Design review of a minibinder against a group 1 glycosyl transferase

The target was a group 1 glycosyl transferase from the Microgenomates group, possibly a single domain of it.

Target sequence: MSPMNLRSKFALYIGNAYPHKNLEFLVKAWKNIDMPLILAGGRSVFYDRLKKIISSDNITLIGPIENPGELYKKADVFIFPSLMEGFGLPPLEAMKHSVPVVASDIPVLHEVLDGAAIFFNPNDPIDLKNKLSEALLRKAELIKKGHAQVKKYSWEKTARQTLQIYKLALNNDHYAN

Starting binder sequence: MSELEEFARQVLLPSGLYPAYKEMKEEGKAALFAEAQVLERAGAVEMYKNSDPEAYEVAKEDLEALKELLEKLRAQ

Here is the predicted structure of the unmutated complex.
Amino acid sequence: MSPMNLRSKFALYIGNAYPHKNLEFLVKAWKNIDMPLILAGGRSVFYDRLKKIISSDNITLIGPIENPGELYKKADVFIFPSLMEGFGLPPLEAMKHSVPVVASDIPVLHEVLDGAAIFFNPNDPIDLKNKLSEALLRKAELIKKGHAQVKKYSWEKTARQTLQIYKLALNNDHYAN
Amino acid sequence: MSELEEFARQVLLPSGLYPAYKEMKEEGKAALFAEAQVLERAGAVEMYKNSDPEAYEVAKEDLEALKELLEKLRAQ
Repeated sequence: MSPMNLRSKFALYIGNAYPHKNLEFLVKAWKNIDMPLILAGGRSVFYDRLKKIISSDNITLIGPIENPGELYKKADVFIFPSLMEGFGLPPLEAMKHSVPVVASDIPVLHEVLDGAAIFFNPNDPIDLKNKLSEALLRKAELIKKGHAQVKKYSWEKTARQTLQIYKLALNNDHYAN
Repeated sequence: MSELEEFARQVLLPSGLYPAYKEMKEEGKAALFAEAQVLERAGAVEMYKNSDPEAYEVAKEDLEALKELLEKLRAQ
């Protein structure tokens, strides 16, 4: 085992910080988790809210990332704690980069990720900690499953399916021009 | 970088969407990507309308920027 593997262990989130992304829960739960956490990207208002509640030295906020590939290469796990999602695409991007995914136990993420992710209760910090530990023990298995899951999906396919659903449900002009 | 690409970067980079946009653009699907983001953001506007005034205003601002990007992409 290489010493570099022990030095590169961190959990990653990339995306905006709208309240439904549930990052305030994630930050609070991380007080009892010894692994470093990097939160990347954002809309400054919501990340400013996060800054006010972060009290741990192991949580790092970084700005928007144009080319996240190097960050993915160093991440040991991707955490996706959303309470609501339309598409659920960010976990698939992490899987494409060979990163195990720990995701919220919500219907859309089960549908998109199937058996390729470890699911946790997004209102339960203890469950998050337990499922994070499970994912880290099963990294190689989850990476293999993640690559298989990504082959079933593409950005285009997912976007078209979602647009079709919205078109069928829409009788509301605020989605039109 | 073209003016359209600089606008796309300014709109999408702060929300973490620019890397995915670039991938879809390489496949000729930039407008499809933008349209999906408009719909997602319209959902956020409705979600926060009566519950979080600051998130509501940010979502409306982001929605208008995404609509403008979509219009520019369709005009090419």

All structures and outcomes here are computational predictions, and none has been tested experimentally.

The first mutant combined L13H, Y18W, L32I and E61R, and was predicted to bind far worse than the starting design. His13 kept the target's Pro64 but lost Glu66, which Trp18 now only grazed. Ile32 gave up the leucine's packing on target Glu156 and Arg160, and Arg61 found no steady partner. Packing thinned at several sites, so no single mutation could be blamed.

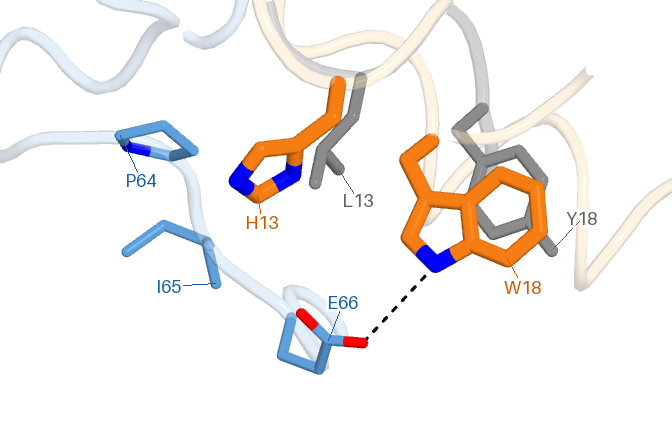
L13H and Y18W beside target Pro64, Ile65 and Glu66, with old side chains in gray, new ones in orange and target residues in blue. The close-ups each come from a single predicted structure, whose polar contacts are dashed; only those that persist from model to model count as bonds in the text.

Versus the parent sequence, still the starting design, E54K with A59N bound far worse in the model. In helix 4, Glu54 had formed a salt bridge with target Arg49, and Ala59 had sat against target Tyr18. The mutant could not be placed reliably, so charge repulsion at 54 and crowding at 59 remained only plausible explanations.

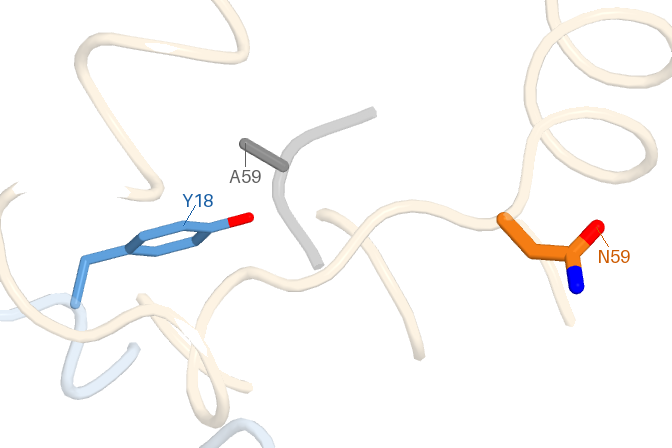
A59N near target Tyr18, with the mutant laid onto the earlier design's pose.

With A44Y, in helix 3, predicted binding improved. The alanine had made no steady contact, whereas the tyrosine lay against the target's Tyr18 and His20 and hydrogen-bonded to the histidine. Reaching these rings probably supplied the gain, and the mutant became the parent sequence.

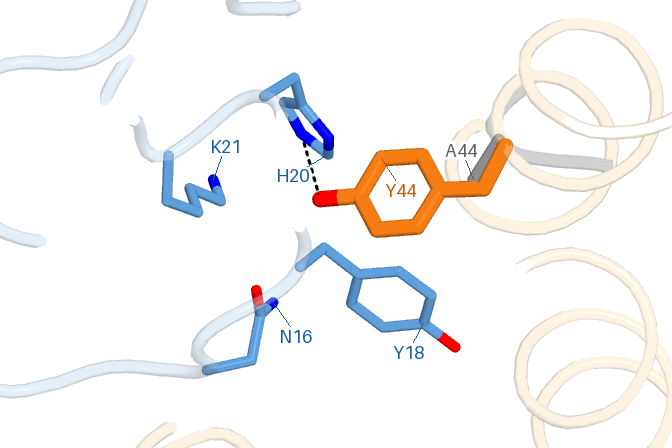
A44Y with target Asn16, Tyr18, His20 and Lys21.

When Y44P was applied, the interaction was expected to weaken greatly. Proline still touched target His20 but lost the hydrogen bond and the packing on target Tyr18. Lacking a backbone NH, it may also have disturbed helix 3. The tyrosine stayed.

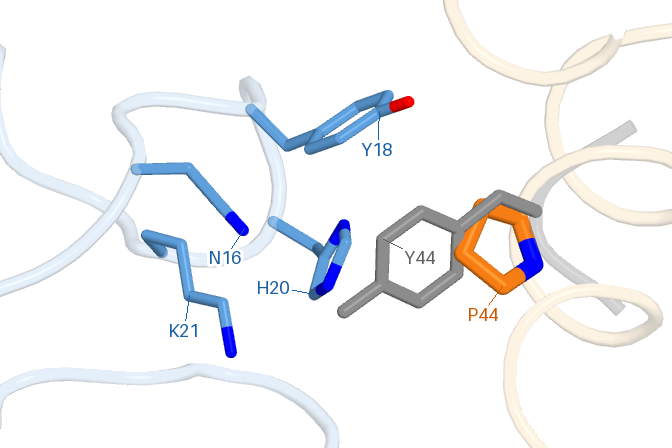
Y44P with target Asn16, Tyr18, His20 and Lys21.

The next mutant, P14D with A20I, improved computed binding. In helix 1, Asp14 left target Pro64 but kept the backbone hydrogen bond to Gly42 and added bonds to the backbones of Asn16 and Arg43. In helix 2, Ile20 extended the alanine's contact with target Trp155 to Leu89, a good match for a larger hydrophobic side chain. Binder Phe7 also reached target Arg43, and Ser15 hydrogen-bonded to target Asn16. Either mutation could have driven the gain, and both were carried forward.

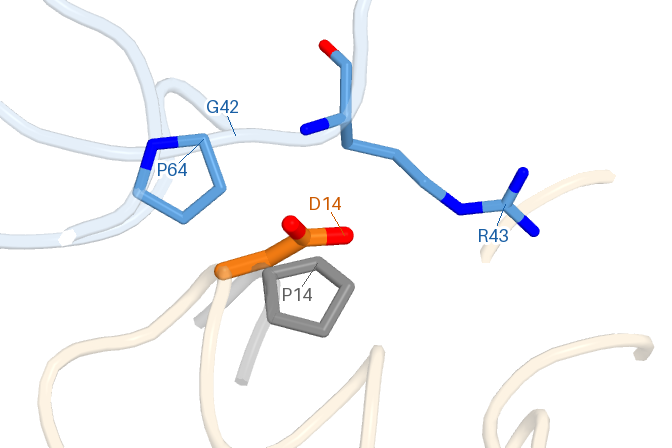
P14D with target Gly42, Arg43 and Pro64.

Against this new parent sequence, D14S with Y44K was predicted to bind far worse. Ser14 held on to target Gly42 but lost the bonds to Asn16 and Arg43, and the new contacts of binder Phe7 and Ser15 vanished. Lys44 touched target His20 but no longer Tyr18. Both sites lost ground, and their shares could not be separated.

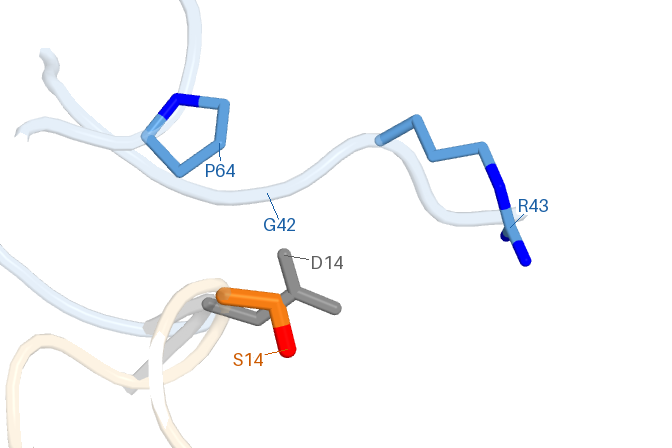
D14S with target Gly42, Arg43 and Pro64.

With Y18M, M24K, Y44N and A55S together, modelled binding was essentially unaffected. Met18 and Asn44 only brushed target Glu66 and His20, respectively, where the tyrosines had packed. However, Lys24 formed a salt bridge with target Glu156, and Ser55 hydrogen-bonded to target Arg49. These polar gains may have offset the lost packing. The parent sequence was retained.

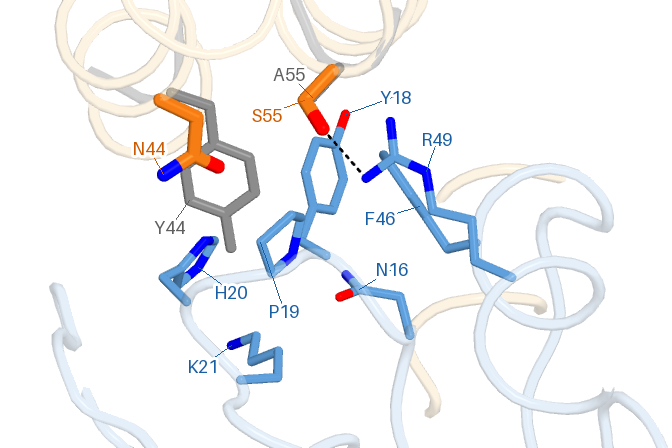
A55S and Y44N among target Asn16, Tyr18, Pro19, His20, Lys21, Phe46 and Arg49.

When L13W and D14M were introduced, predicted binding fell sharply. Trp13 added target Ile65 to the leucine's contacts, and Met14 rested on target Arg43 and Pro64, but the hydrogen bonds from position 14 all disappeared. Extra bulk apparently could not replace a close polar fit to this target loop, and the mutant was dropped.

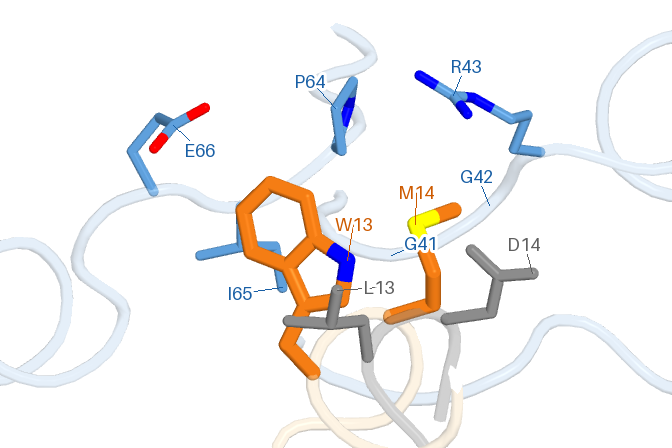
D14M and L13W with target Gly41, Gly42, Arg43, Pro64, Ile65 and Glu66.

Another mutant carried F7E, S15H, I20G and Y44V, and its expected binding was far poorer. Glu7 lost the phenylalanine's contact with target Arg43, while Gly20 lost target Leu89 and scarcely reached Trp155. His15 still bonded to target Asn16, and Val44 still packed on target Tyr18 and His20. Removing the side chain at 20 was a plausible cause, although binder Asp14 also lost hydrogen bonds. None of these mutations was kept.

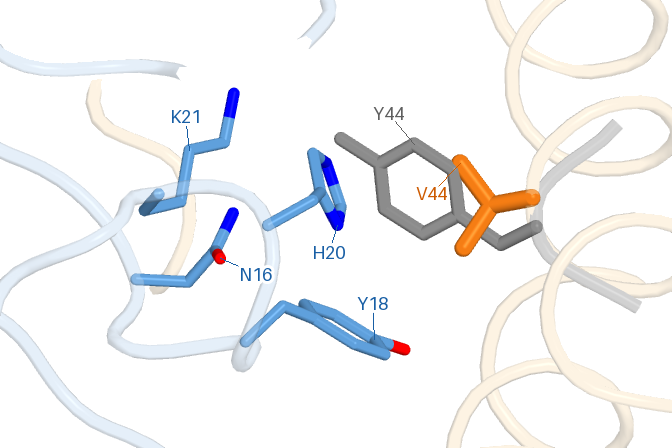
Y44V with target Asn16, Tyr18, His20 and Lys21.

Compared with the parent sequence, S15D bound worse in the prediction. Aspartate preserved the serine's hydrogen bond to target Asn16, but binder Phe7, Asp14 and Val58 all lost their contacts with target Arg43. A second carboxylate next to Asp14 may have unsettled the local fit, and Ser15 was retained.

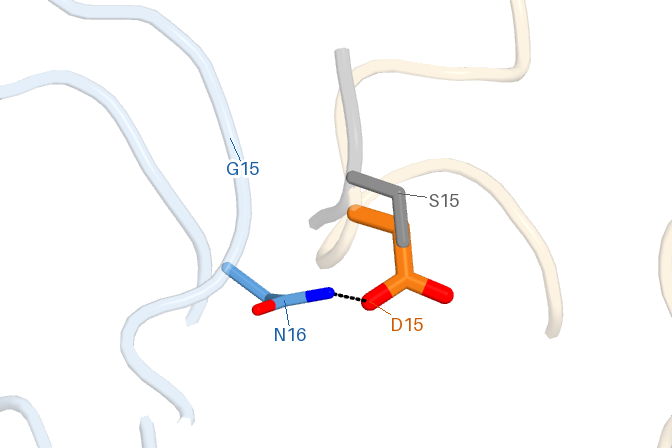
S15D with target Gly15 and Asn16.

With L13I, M24L, G43F and D62E, computed binding improved. Ile13 and Leu24 kept the partners of the residues they replaced. In helix 3, where glycine had made no steady contact, Phe43 settled against target Met84, Tyr166, Ala169 and Leu170, a hydrophobic patch well suited to a ring. In helix 4, Glu62 kept the hydrogen bond to target Tyr18 and the salt bridge to Arg43, and now also packed on that tyrosine. Phe43 made the most conspicuous addition but was never tested alone. All four mutations entered the parent sequence.

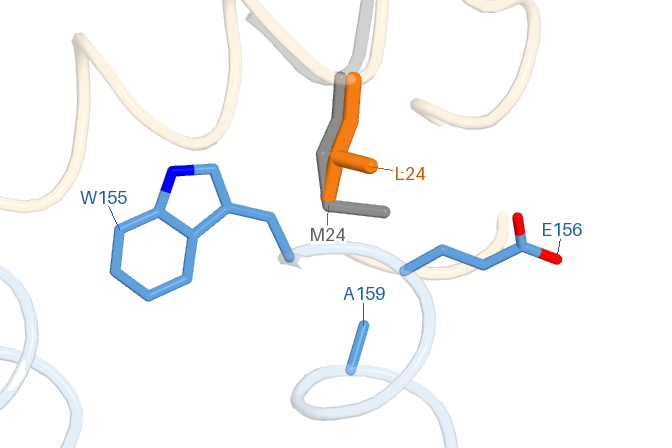
M24L with target Trp155, Glu156 and Ala159.

When E62I was applied, the interaction was predicted to weaken severely. Isoleucine could supply neither the salt bridge to target Arg43 nor the hydrogen bond to target Tyr18, which it hardly touched. Binder Phe7 and Ser15 lost their contacts too. This single mutation suggested that the carboxylate was an important anchor, and Glu62 stayed.

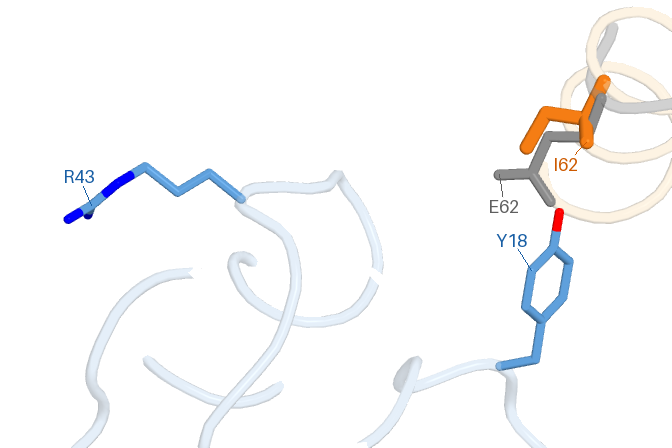
E62I with target Tyr18 and Arg43.

The combination of E35Y, R41T, Y44F and V58Y worsened modelled binding. Tyr35 gained a hydrogen bond to target Lys167, while Thr41 lost the arginine's faint contacts. Phe44 exchanged target Tyr18 for Met84 and could not hydrogen-bond to His20, and Tyr58 exchanged target Arg43 for Val45. Binder Leu17 and Ile20 also slipped off target Leu89 and Trp155, respectively. The losses seemed to outweigh the gains, and the mutant was set aside.

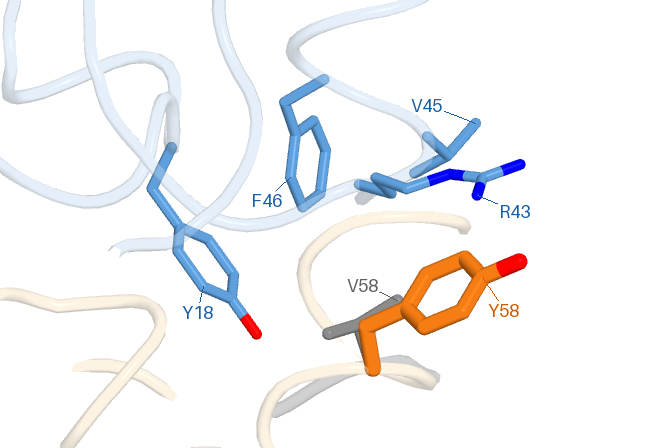
V58Y with target Tyr18, Arg43, Val45 and Phe46.

Relative to the parent sequence, F7L was expected to bind about equally well. The leucine only skimmed target Arg43, on which the phenylalanine had packed, suggesting that this helix 1 contact contributed little. Phe7 was retained.

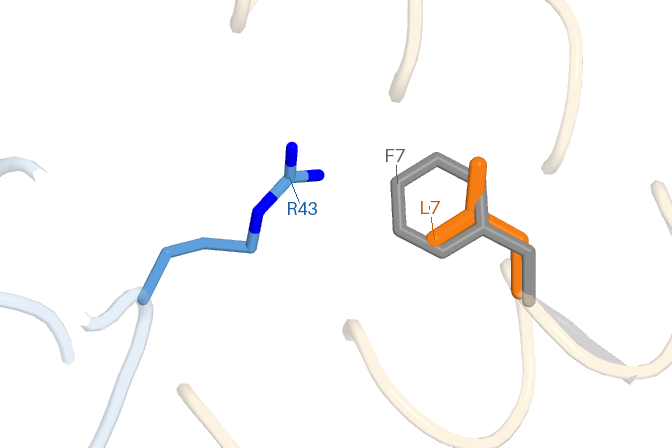
F7L with target Arg43.

With Y44V alone, predicted binding was about unchanged. Valine lost the hydrogen bond to target His20 but still packed on both that residue and target Tyr18. The hydroxyl and ring therefore seemed dispensable in this parent sequence, and valine was probably not what harmed the earlier mutant containing I20G. Tyr44 stayed.

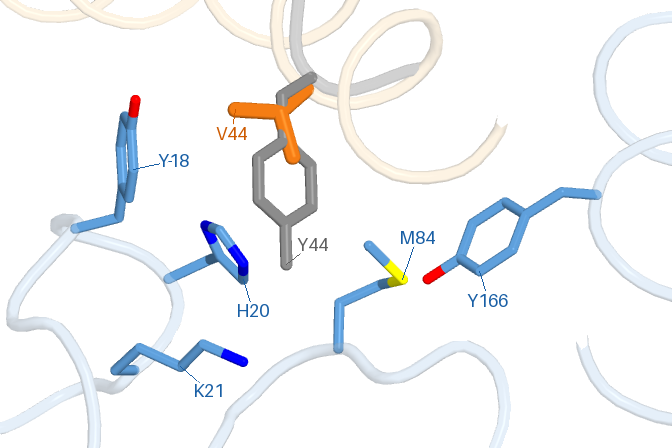
Y44V with target Tyr18, His20, Lys21, Met84 and Tyr166.

The best design overall carried L13I, P14D, A20I, M24L, G43F, A44Y and D62E. It was predicted to bind far better than the starting design, with a confidently modelled interface.

Final binder sequence: MSELEEFARQVLIDSGLYPIYKELKEEGKAALFAEAQVLERAFYVEMYKNSDPEAYEVAKEELEALKELLEKLRAQ

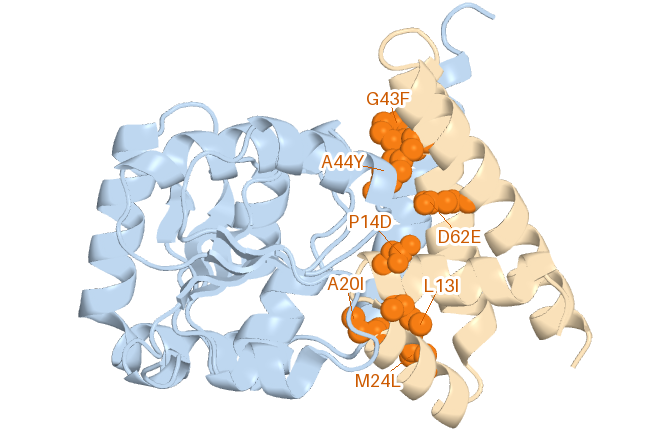
The final complex, with the target in pale blue, the binder in pale orange and the side chains that differ from the start as orange spheres.

For this target, the predictions favored polar anchors supported by hydrophobic packing. The clearest anchor was an acidic residue at binder position 62, bridging target Arg43 and Tyr18. Serine at 15 was preferred to aspartate beside target Asn16. Position 44 did best packing on target Tyr18 and His20, with tyrosine or valine serving about equally. Evidence from combined mutations also favored aspartate at 14 against the target's Gly42 loop, isoleucine at 20 on Leu89 and Trp155, phenylalanine at 43 on the patch around Tyr166, and an acid at 54 facing Arg49.

The predictions argued most directly against isoleucine at 62, proline at 44 and aspartate at 15. Less certainly, they discouraged replacing Asp14, stripping position 20 to glycine, reversing the charge at 54 or enlarging Ala59, and placing large rings at 13 or 58.